# Side-chain substitutions in a minibinder against a nuclear transport factor 2 family protein

The starting design is a 79-residue helical minibinder that lays its first and second helices across the β-strands and an adjoining loop of its target, a nuclear transport factor 2 family protein from Pseudomonadota.

Target sequence: MQDIPDKAAIEAAGLDILDRHMAALNAYDAKAMAALMHFPHPRLAEGKVTVYDGPDSNPMDLFDRLKAQDDWHHSEWNERELIQFNANKAHWRLVYTRFRTDGSVIGVYDSLYILTRLDGRWGIQSRSSFGP

Starting design: MTPEERGAATAEVWRRLHALSALPEYYRRRGTPRIKALIRQLIFISGDIGYNIGTERGRRADREWTAKFEELIEAIKKQ

In silico complex, binder last:
Amino acid sequence: MQDIPDKAAIEAAGLDILDRHMAALNAYDAKAMAALMHFPHPRLAEGKVTVYDGPDSNPMDLFDRLKAQDDWHHSEWNERELIQFNANKAHWRLVYTRFRTDGSVIGVYDSLYILTRLDGRWGIQSRSSFGP
Amino acid sequence: MTPEERGAATAEVWRRLHALSALPEYYRRRGTPRIKALIRQLIFISGDIGYNIGTERGRRADREWTAKFEELIEAIKKQ
């Protein structure tokens, strides 16, 4: 039995974190991105687990590669659904699109983010992606 | 395909992705599981069109998108 969670408040907090995450990503701002995370921060993708140990662990490293290899320009959320939660943890099913500079699509990907509330602050603790 | 045609097709994919992503919160929050699934499918098909612009695969995806969109409209009407 879960504690009595305020779903609306948890959903609003999650959407705000996800908006700011996307803004930080698209501004290529690693410090802003790290500030929205909790660490250690595992990312599961491509059959690998990458663990970012702290704010200085370069959470933009994937996008360095995507810029060079795929001409990644920006990403956009297509779907954001809160699927499981309690007072201190929220699982978000997310769909996002990656775009090239000319507006063409690199891909549309499904994903799961785990947000946790630690010391009164919600942050992104982990990401699981169906794309690279 | 001419550069102008490629540009128009790219813009149409952007329009579809943005419309589906902004498709009223109302339907995503209040719709049946089938309506939610159809919207998600249309988003992924839009991406397939966008990745494959100018190819036969892209044209097939566009036809699939059109058919799937009609399914969505019918599902909404029946709700």
């Amino acid at each position: 039995m879960q504690d009595i969670p305020d779903k609306a408040a948890i959903e609003a907090a999650g959407l705000d974190i996800l908006d700011r995450h996307m803004a930080a990503l698209n501004a290529y701002d690693a410090k802003a991105m790290a500030a929205l995370m909790h660490f250690p921060h595992p990312r599961l993708a491509e059959g690998k687990v990458t663990v970012y140990d702290g704010p200085d662990s370069n959470p933009m490293d994937l996008f360095d590669r995507l810029k060079a290899q795929d001409d990644w320009h920006h990403s956009e959320w297509n779907e954001r659904e809160l699927i499981q939660f309690n007072a201190n943890k929220a699982h978000w099913r997310l769909v996002y699109t990656r775009f090239r500079t000319d507006g063409s699509v690199i891909g549309v990907y499904d994903s799961l983010y785990i947000l946790t509330r630690l010391d009164g602050r919600w942050g992104i603790q982990s990401r699981s992606s169906f794309g690279p | 395909m001419t550069p102008e045609e490629r540009g128009a097709a790219t813009a149409e994919v952007w329009r579809r992705l943005h419309a589906l992503s902004a498709l009223p919160e109302y339907y995503r929050r209040r719709g049946t599981p089938r309506i939610k699934a159809l919207i998600r499918q249309l988003i992924f098909i839009s991406g397939d069109i966008g990745y494959n612009i100018g190819t036969e695969r892209g044209r097939r995806a566009d036809r699939e998108w059109t058919a799937k969109f009609e399914e969505l409209i019918e599902a909404i009407k029946k709700q």

On binder helix 1, Thr10 rests against target Gly103, Trp14 and Leu17 meet target Phe99, and His18 and Ser21 hydrogen-bond to target Glu76 and Asn78, respectively. On helix 2, Arg40 forms salt bridges with target Glu79 and Glu81 while lying close to the positively charged target Arg93. Binder Ile43 touches target Asn78, and binder Phe44 covers target Val95, Val108, Tyr109 and Asp110.

All structures and binding outcomes described here are computed, and none has been measured. Each mutant is made from, and compared with, the best design so far, called the reference.

## 1. Phe44Tyr

Versus the reference, Phe44Tyr is predicted to bind worse. The binder's phenyl ring lies against target Val95, Val108, Tyr109 and Asp110, whereas the tyrosine mutant cannot be placed reliably. The added hydroxyl may be hard to accommodate beside the nonpolar valines, and Phe44 stays.

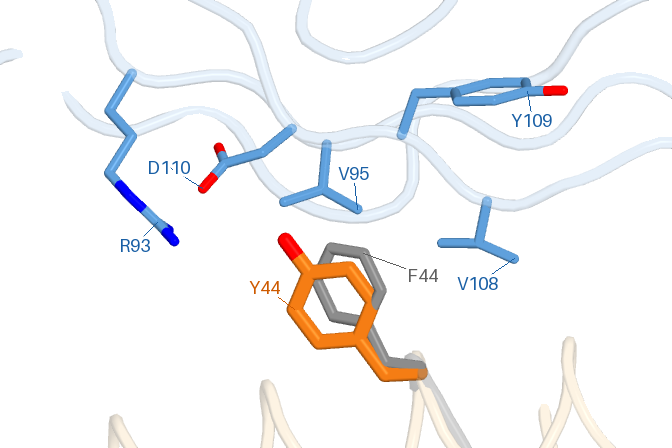
Phe44Tyr overlaid on the reference pose, with the old side chain gray, the new one orange, and target Arg93, Val95, Val108, Tyr109 and Asp110 blue. Each close-up shows one of several predicted models, with close polar atoms joined by dashes; only those that persist from model to model count as bonds in the text.

## 2. Gly7Glu + Trp14Arg

The Gly7Glu + Trp14Arg form is predicted to grip the target far more tightly. Binder position 7 makes no lasting contact as either residue. Arg14 preserves the tryptophan's contact with target Phe99 and adds a hydrogen bond to the backbone of target Gly103, while binder Arg28 gains one to the backbone of target Arg80. Arginine plausibly suits this site because its aliphatic stem can lie on a ring while its tip reaches a carbonyl, although neither substitution is tested alone. This mutant becomes the reference.

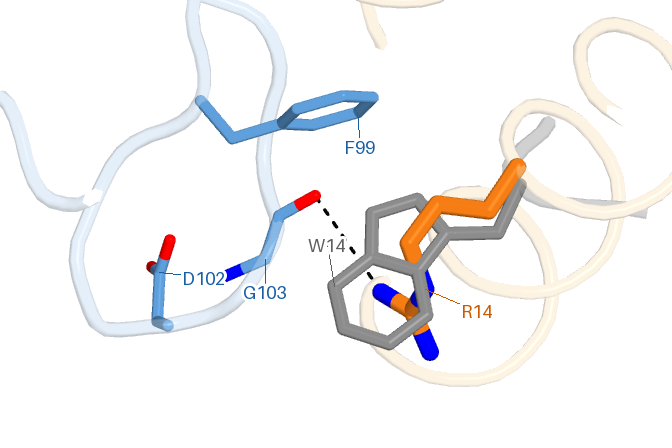
Trp14Arg beside target Phe99, Asp102 and Gly103.

## 3. Arg28Ile

If Arg28Ile is made, binding is expected to be much poorer. Binder Arg28 forms a salt bridge with target Glu11 as well as its bond to the target Arg80 backbone. Isoleucine has neither the charge nor the side-chain donors for these interactions, which may explain why the mutant finds no dependable pose.

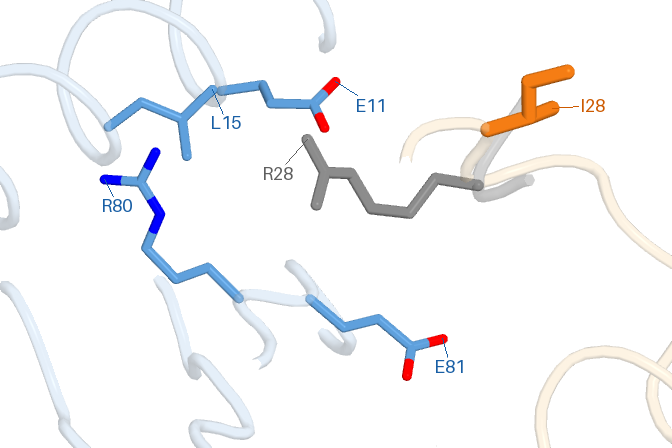
Arg28Ile overlaid on the reference pose, near target Glu11, Leu15, Arg80 and Glu81.

## 4. Ser21Asn

Should Ser21Asn be made, recognition of the target is predicted to deteriorate. Like serine, asparagine hydrogen-bonds to target Asn78, and it also reaches the backbone of target Trp77. Binder Lys36 gains a salt bridge with target Glu81, and binder Arg40 and Ile43 settle against target Glu79, but binder Arg28 loses its backbone bond. The larger side chain may disturb the seating of helix 1, though the contacts give no clear explanation.

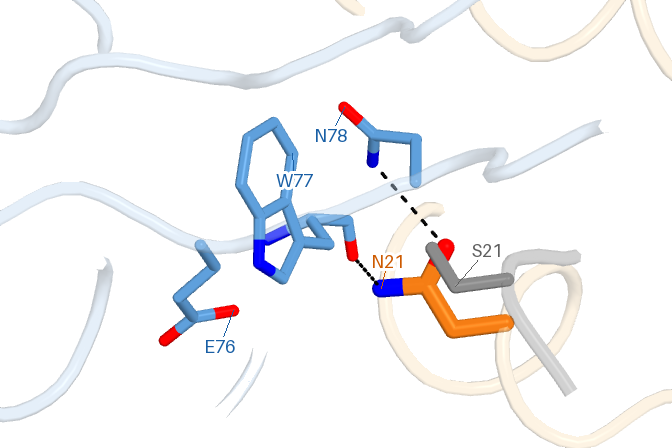
Ser21Asn beside target Glu76, Trp77 and Asn78.

## 5. Ser21Asn + Ile43Phe

For Ser21Asn + Ile43Phe, the computed result is a loss of binding relative to the reference. Binder Asn21 keeps a hydrogen bond to target Asn78, and Phe43 extends from that residue to target Glu79. Binder Arg28 moves its backbone bond from target Arg80 to Asn78, binder Lys36 pairs with target Glu81, and binder Tyr51 leaves target Ile106. Since Ser21Asn is unfavorable alone, the phenylalanine can only be said not to rescue it.

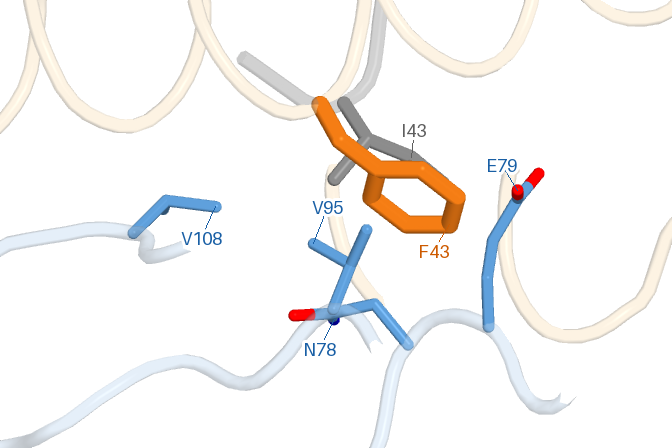
Ile43Phe beside target Asn78, Glu79, Val95 and Val108.

## 6. Thr10Gln + His18Arg

The binder with Thr10Gln + His18Arg is expected to bind about as avidly as the reference. Position 10 touches target Ser104 as either residue. Arg18 turns the hydrogen bond with target Glu76 into a salt bridge, while binder Leu17 loses contact with target Phe99. The new charge pair may barely repay the cost of shedding water, and neither substitution is kept.

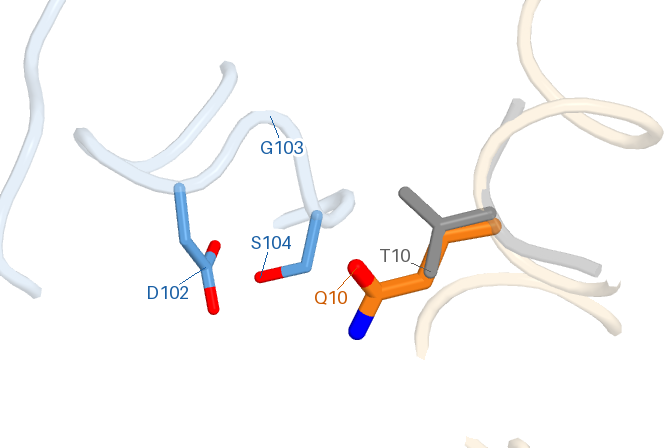
Thr10Gln beside target Asp102, Gly103 and Ser104.

## 7. Arg14Glu + Gly50Leu

Versus the reference, Arg14Glu + Gly50Leu is predicted to bind far worse, and its placement is uncertain. Glutamate cannot donate the hydrogen bond that binder Arg14 gives to the target Gly103 backbone, and it would bring negative charge toward target Asp102. Leucine adds bulk where binder Gly50 only grazes target Val105. Either change, or both, could be responsible.

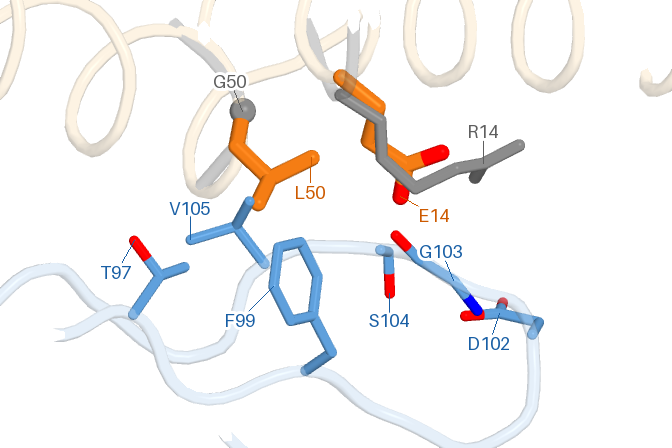
Arg14Glu + Gly50Leu overlaid on the reference pose, near target Phe99, Asp102, Gly103 and Val105.

## 8. Arg28Pro

The Arg28Pro form is modelled as gripping the target far less tightly. No trustworthy pose emerges. Like isoleucine, proline cannot reproduce the arginine's links to target Glu11 and the Arg80 backbone, which suggests a shared cause. It may also distort the end of binder helix 1.

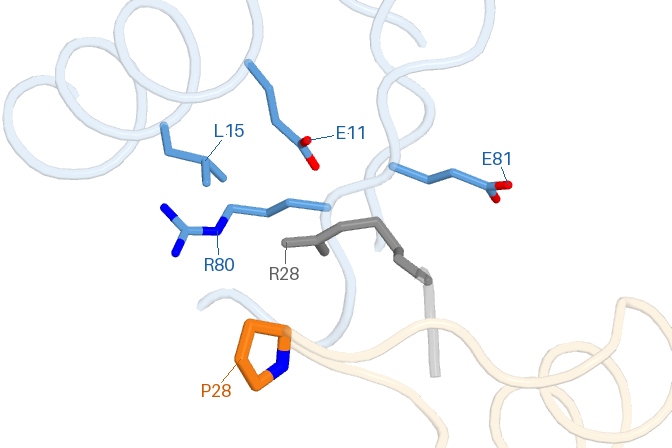
Arg28Pro overlaid on the reference pose, near target Glu11, Leu15, Arg80 and Glu81.

## 9. Phe44Gln

If Phe44Gln is made, predicted binding is much poorer. Glutamine merely brushes target Val95 and Val108 and gives up target Tyr109 and Asp110. Binder Ile43 gains contact with target Glu79, but binder Tyr51 parts from target Ile106. Together with the tyrosine mutant, this suggests that the patch prefers a broad ring with no polar group.

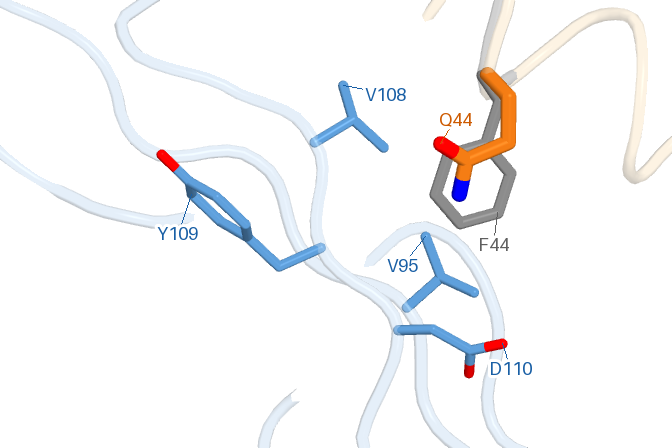
Phe44Gln beside target Val95, Val108, Tyr109 and Asp110.

## 10. Thr10Gln

Should Thr10Gln be made alone, predicted recognition continues essentially unaltered. Both side chains lie against target Ser104, so the extra length seems to offer little. Binder Lys36 gains its salt bridge with target Glu81, while binder Arg28 and Tyr51 lose their contacts with target Arg80 and Ile106, respectively. Such contacts can evidently shift without a net cost, and Thr10 stays.

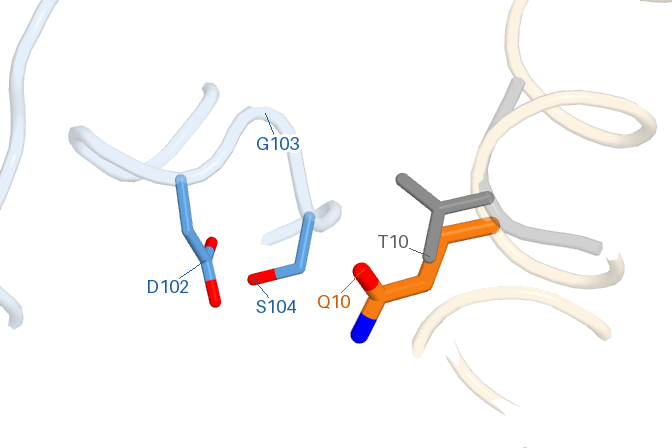
Thr10Gln next to the target loop residues Asp102, Gly103 and Ser104.

## 11. Tyr51Gln

For Tyr51Gln, the computed result is a gain in binding over the reference. Tyrosine simply leans on target Ile106. Glutamine keeps that contact, extends it to target Gly107 and hydrogen-bonds to the Ile106 backbone. A flexible amide probably matches the available backbone groups of this strand better than a rigid ring does. The substitution is carried into the new reference.

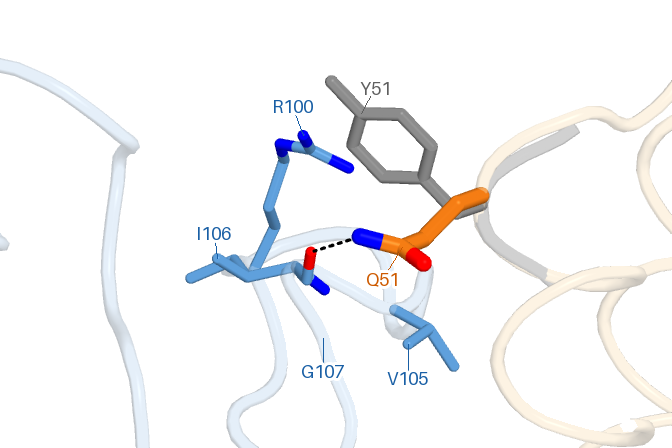
Tyr51Gln beside target Arg100, Val105, Ile106 and Gly107.

## 12. Gly47Ala

The binder with Gly47Ala is expected to bind less avidly than the reference. Glycine just skims target Val105 and Val108, whereas alanine presses on Val108, and binder Gln51 no longer rests against target Ile106. Even a methyl group may therefore hold helix 2 away from the strand.

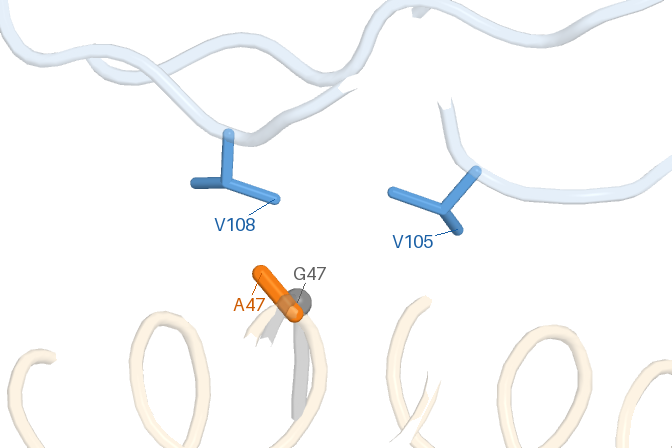
Gly47Ala beside target Val105 and Val108.

## 13. Ile43Met

Versus the reference, Ile43Met is predicted to bind about equally well. Methionine retains contact with target Asn78 and spreads to target Glu79 and Val95, while binder Leu17 reaches target Val108. The cost of ordering a flexible side chain may offset the wider contact. Ile43 is retained.

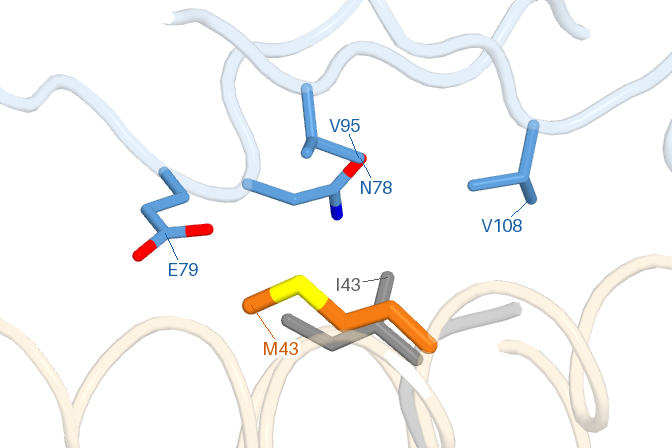
Ile43Met beside target Asn78, Glu79, Val95 and Val108.

## 14. Val13Asn

The Val13Asn form is predicted to grip the target far less tightly. Valine makes only glancing contact with target Val105. In the mutant the binder shifts, leaving Asn13 in faint contact with target Ala27, outside the original site. So slight an original contact hardly explains the loss. Valine may instead support the binder's own helical packing, a role for which polar asparagine is poorly suited.

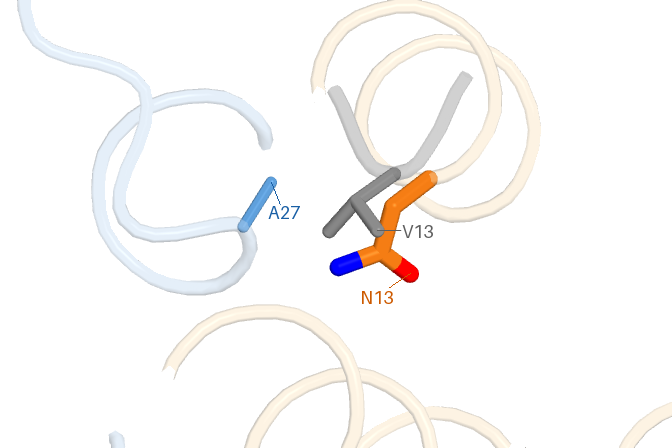
Val13Asn near target Ala27, with the reference binder overlaid on the mutant's pose.

## 15. Pro24Ser

If Pro24Ser is made, binding is expected to be much better. Proline scarcely reaches target Asn78, whereas serine hydrogen-bonds to its backbone. Binder Ser21 also gains a bond to the target Trp77 backbone, although binder Arg28 now lies near the like charge of target Arg80. Removing proline may relax helix 1 while supplying a small hydroxyl that fits against the strand. This mutant becomes the reference.

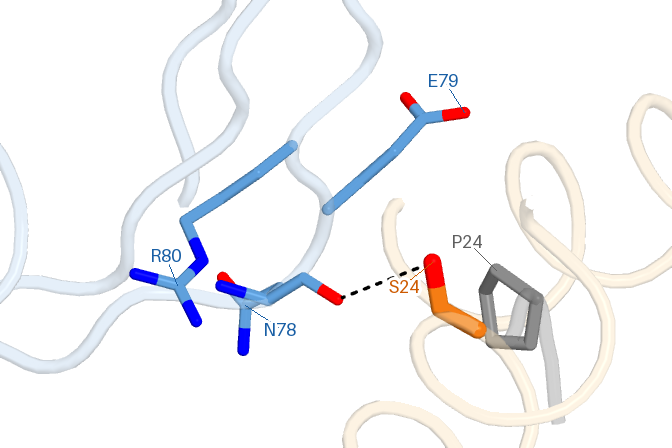
Pro24Ser beside target Asn78, Glu79 and Arg80.

## 16. Arg29His + Ile43Leu

Should Arg29His + Ile43Leu be made, recognition is predicted to remain about the same. In the binder's loop, His29 hydrogen-bonds to target Glu11, which arginine only grazes. Leu43 adds target Val95 to the existing contact with target Asn78. Binder Arg40 gains a salt bridge with target Glu81 but loses packing against Glu79, and binder Ser21 and Ser24 lose their bonds to the target backbone. The changes may cancel, and neither substitution is kept.

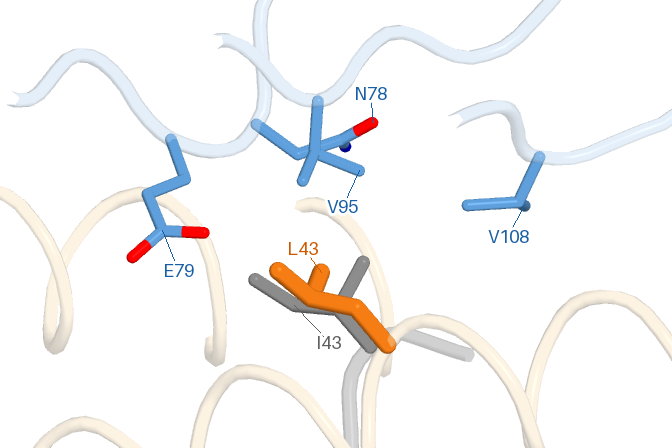
Ile43Leu beside target Asn78, Glu79, Val95 and Val108.

## 17. Gly50Ile

For Gly50Ile, the computed result is a large loss of binding. Isoleucine sits against target Val105, which glycine hardly meets, but binder Thr10, Leu17 and Gln51 lose their packing against target Ser104, Phe99 and Ile106, respectively. The branched side chain appears to act as a wedge, a reading consistent with the earlier mutant containing Gly50Leu.

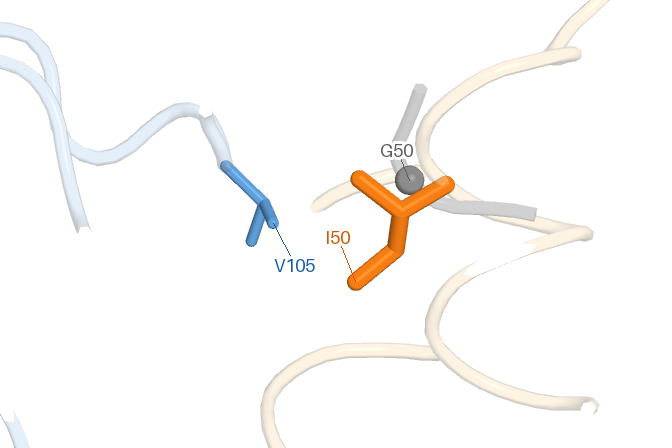
Gly50Ile beside target Val105.

## 18. Lys36Tyr

The binder with Lys36Tyr is expected to bind less avidly than the reference. Lysine forms a salt bridge with target Glu81, whereas tyrosine lies across target Glu79 and Glu81 and hydrogen-bonds to the former. Binder Arg40 takes up the salt bridge, but binder Ser21, Ser24 and Arg28 all lose their bonds to the target backbone. Accommodating the ring may pull helix 1 out of alignment, and Lys36 stays.

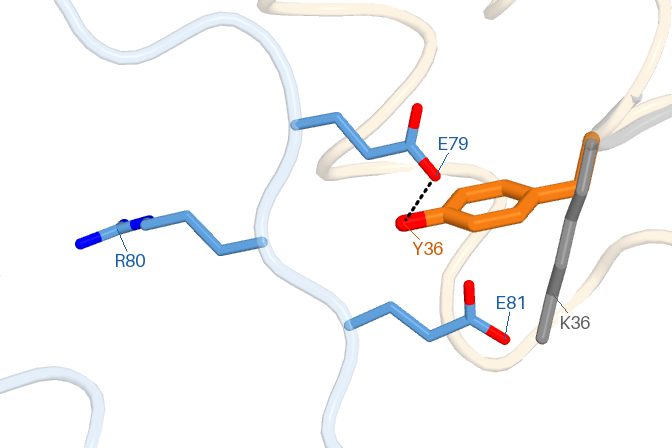
Lys36Tyr beside target Glu79, Arg80 and Glu81.

## The best design and what the target favors

The best design carries Gly7Glu + Trp14Arg + Pro24Ser + Tyr51Gln. It is predicted to bind far better than the starting design, and its interface is modelled with confidence.

Final design: MTPEEREAATAEVRRRLHALSALSEYYRRRGTPRIKALIRQLIFISGDIGQNIGTERGRRADREWTAKFEELIEAIKKQ

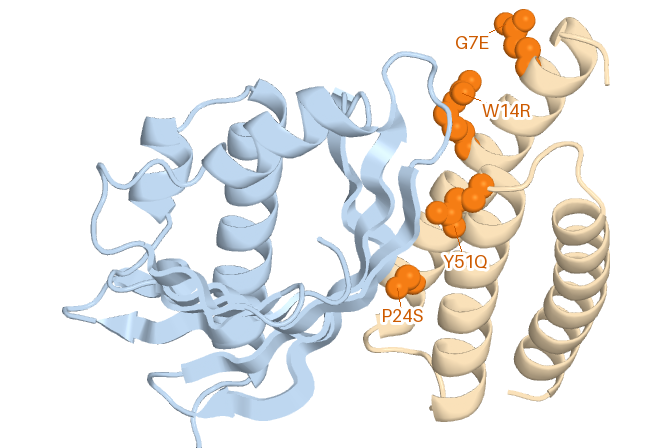
The whole final complex, with the target pale blue, the binder pale orange and the side chains that differ from the start as orange spheres.

The predictions favor a nonpolar aromatic anchor, binder Phe44, over target Val95 and Val108, supported by polar side chains that reach the target's backbone. Small serines at binder positions 21 and 24 serve target Trp77 and Asn78, and glutamine at 51 serves target Ile106. Arginine at 14 reaches target Gly103, although its benefit is seen only alongside Gly7Glu. Positive charges at binder positions 28 and 36 are favored opposite target Glu11 and Glu81, and binder Arg40, which is never varied, complements target Glu79.

Binder positions 10, 18, 29 and 43 tolerate some change without predicted gain. The predictions disfavor polar groups at 44, asparagine at 13 or 21, proline at 24, tyrosine at 36 and loss of the arginine at 28. They also favor keeping glycine at 47 and 50, where helix 2 passes close to the target's valines and added bulk appears to buy local contact at the expense of the wider fit.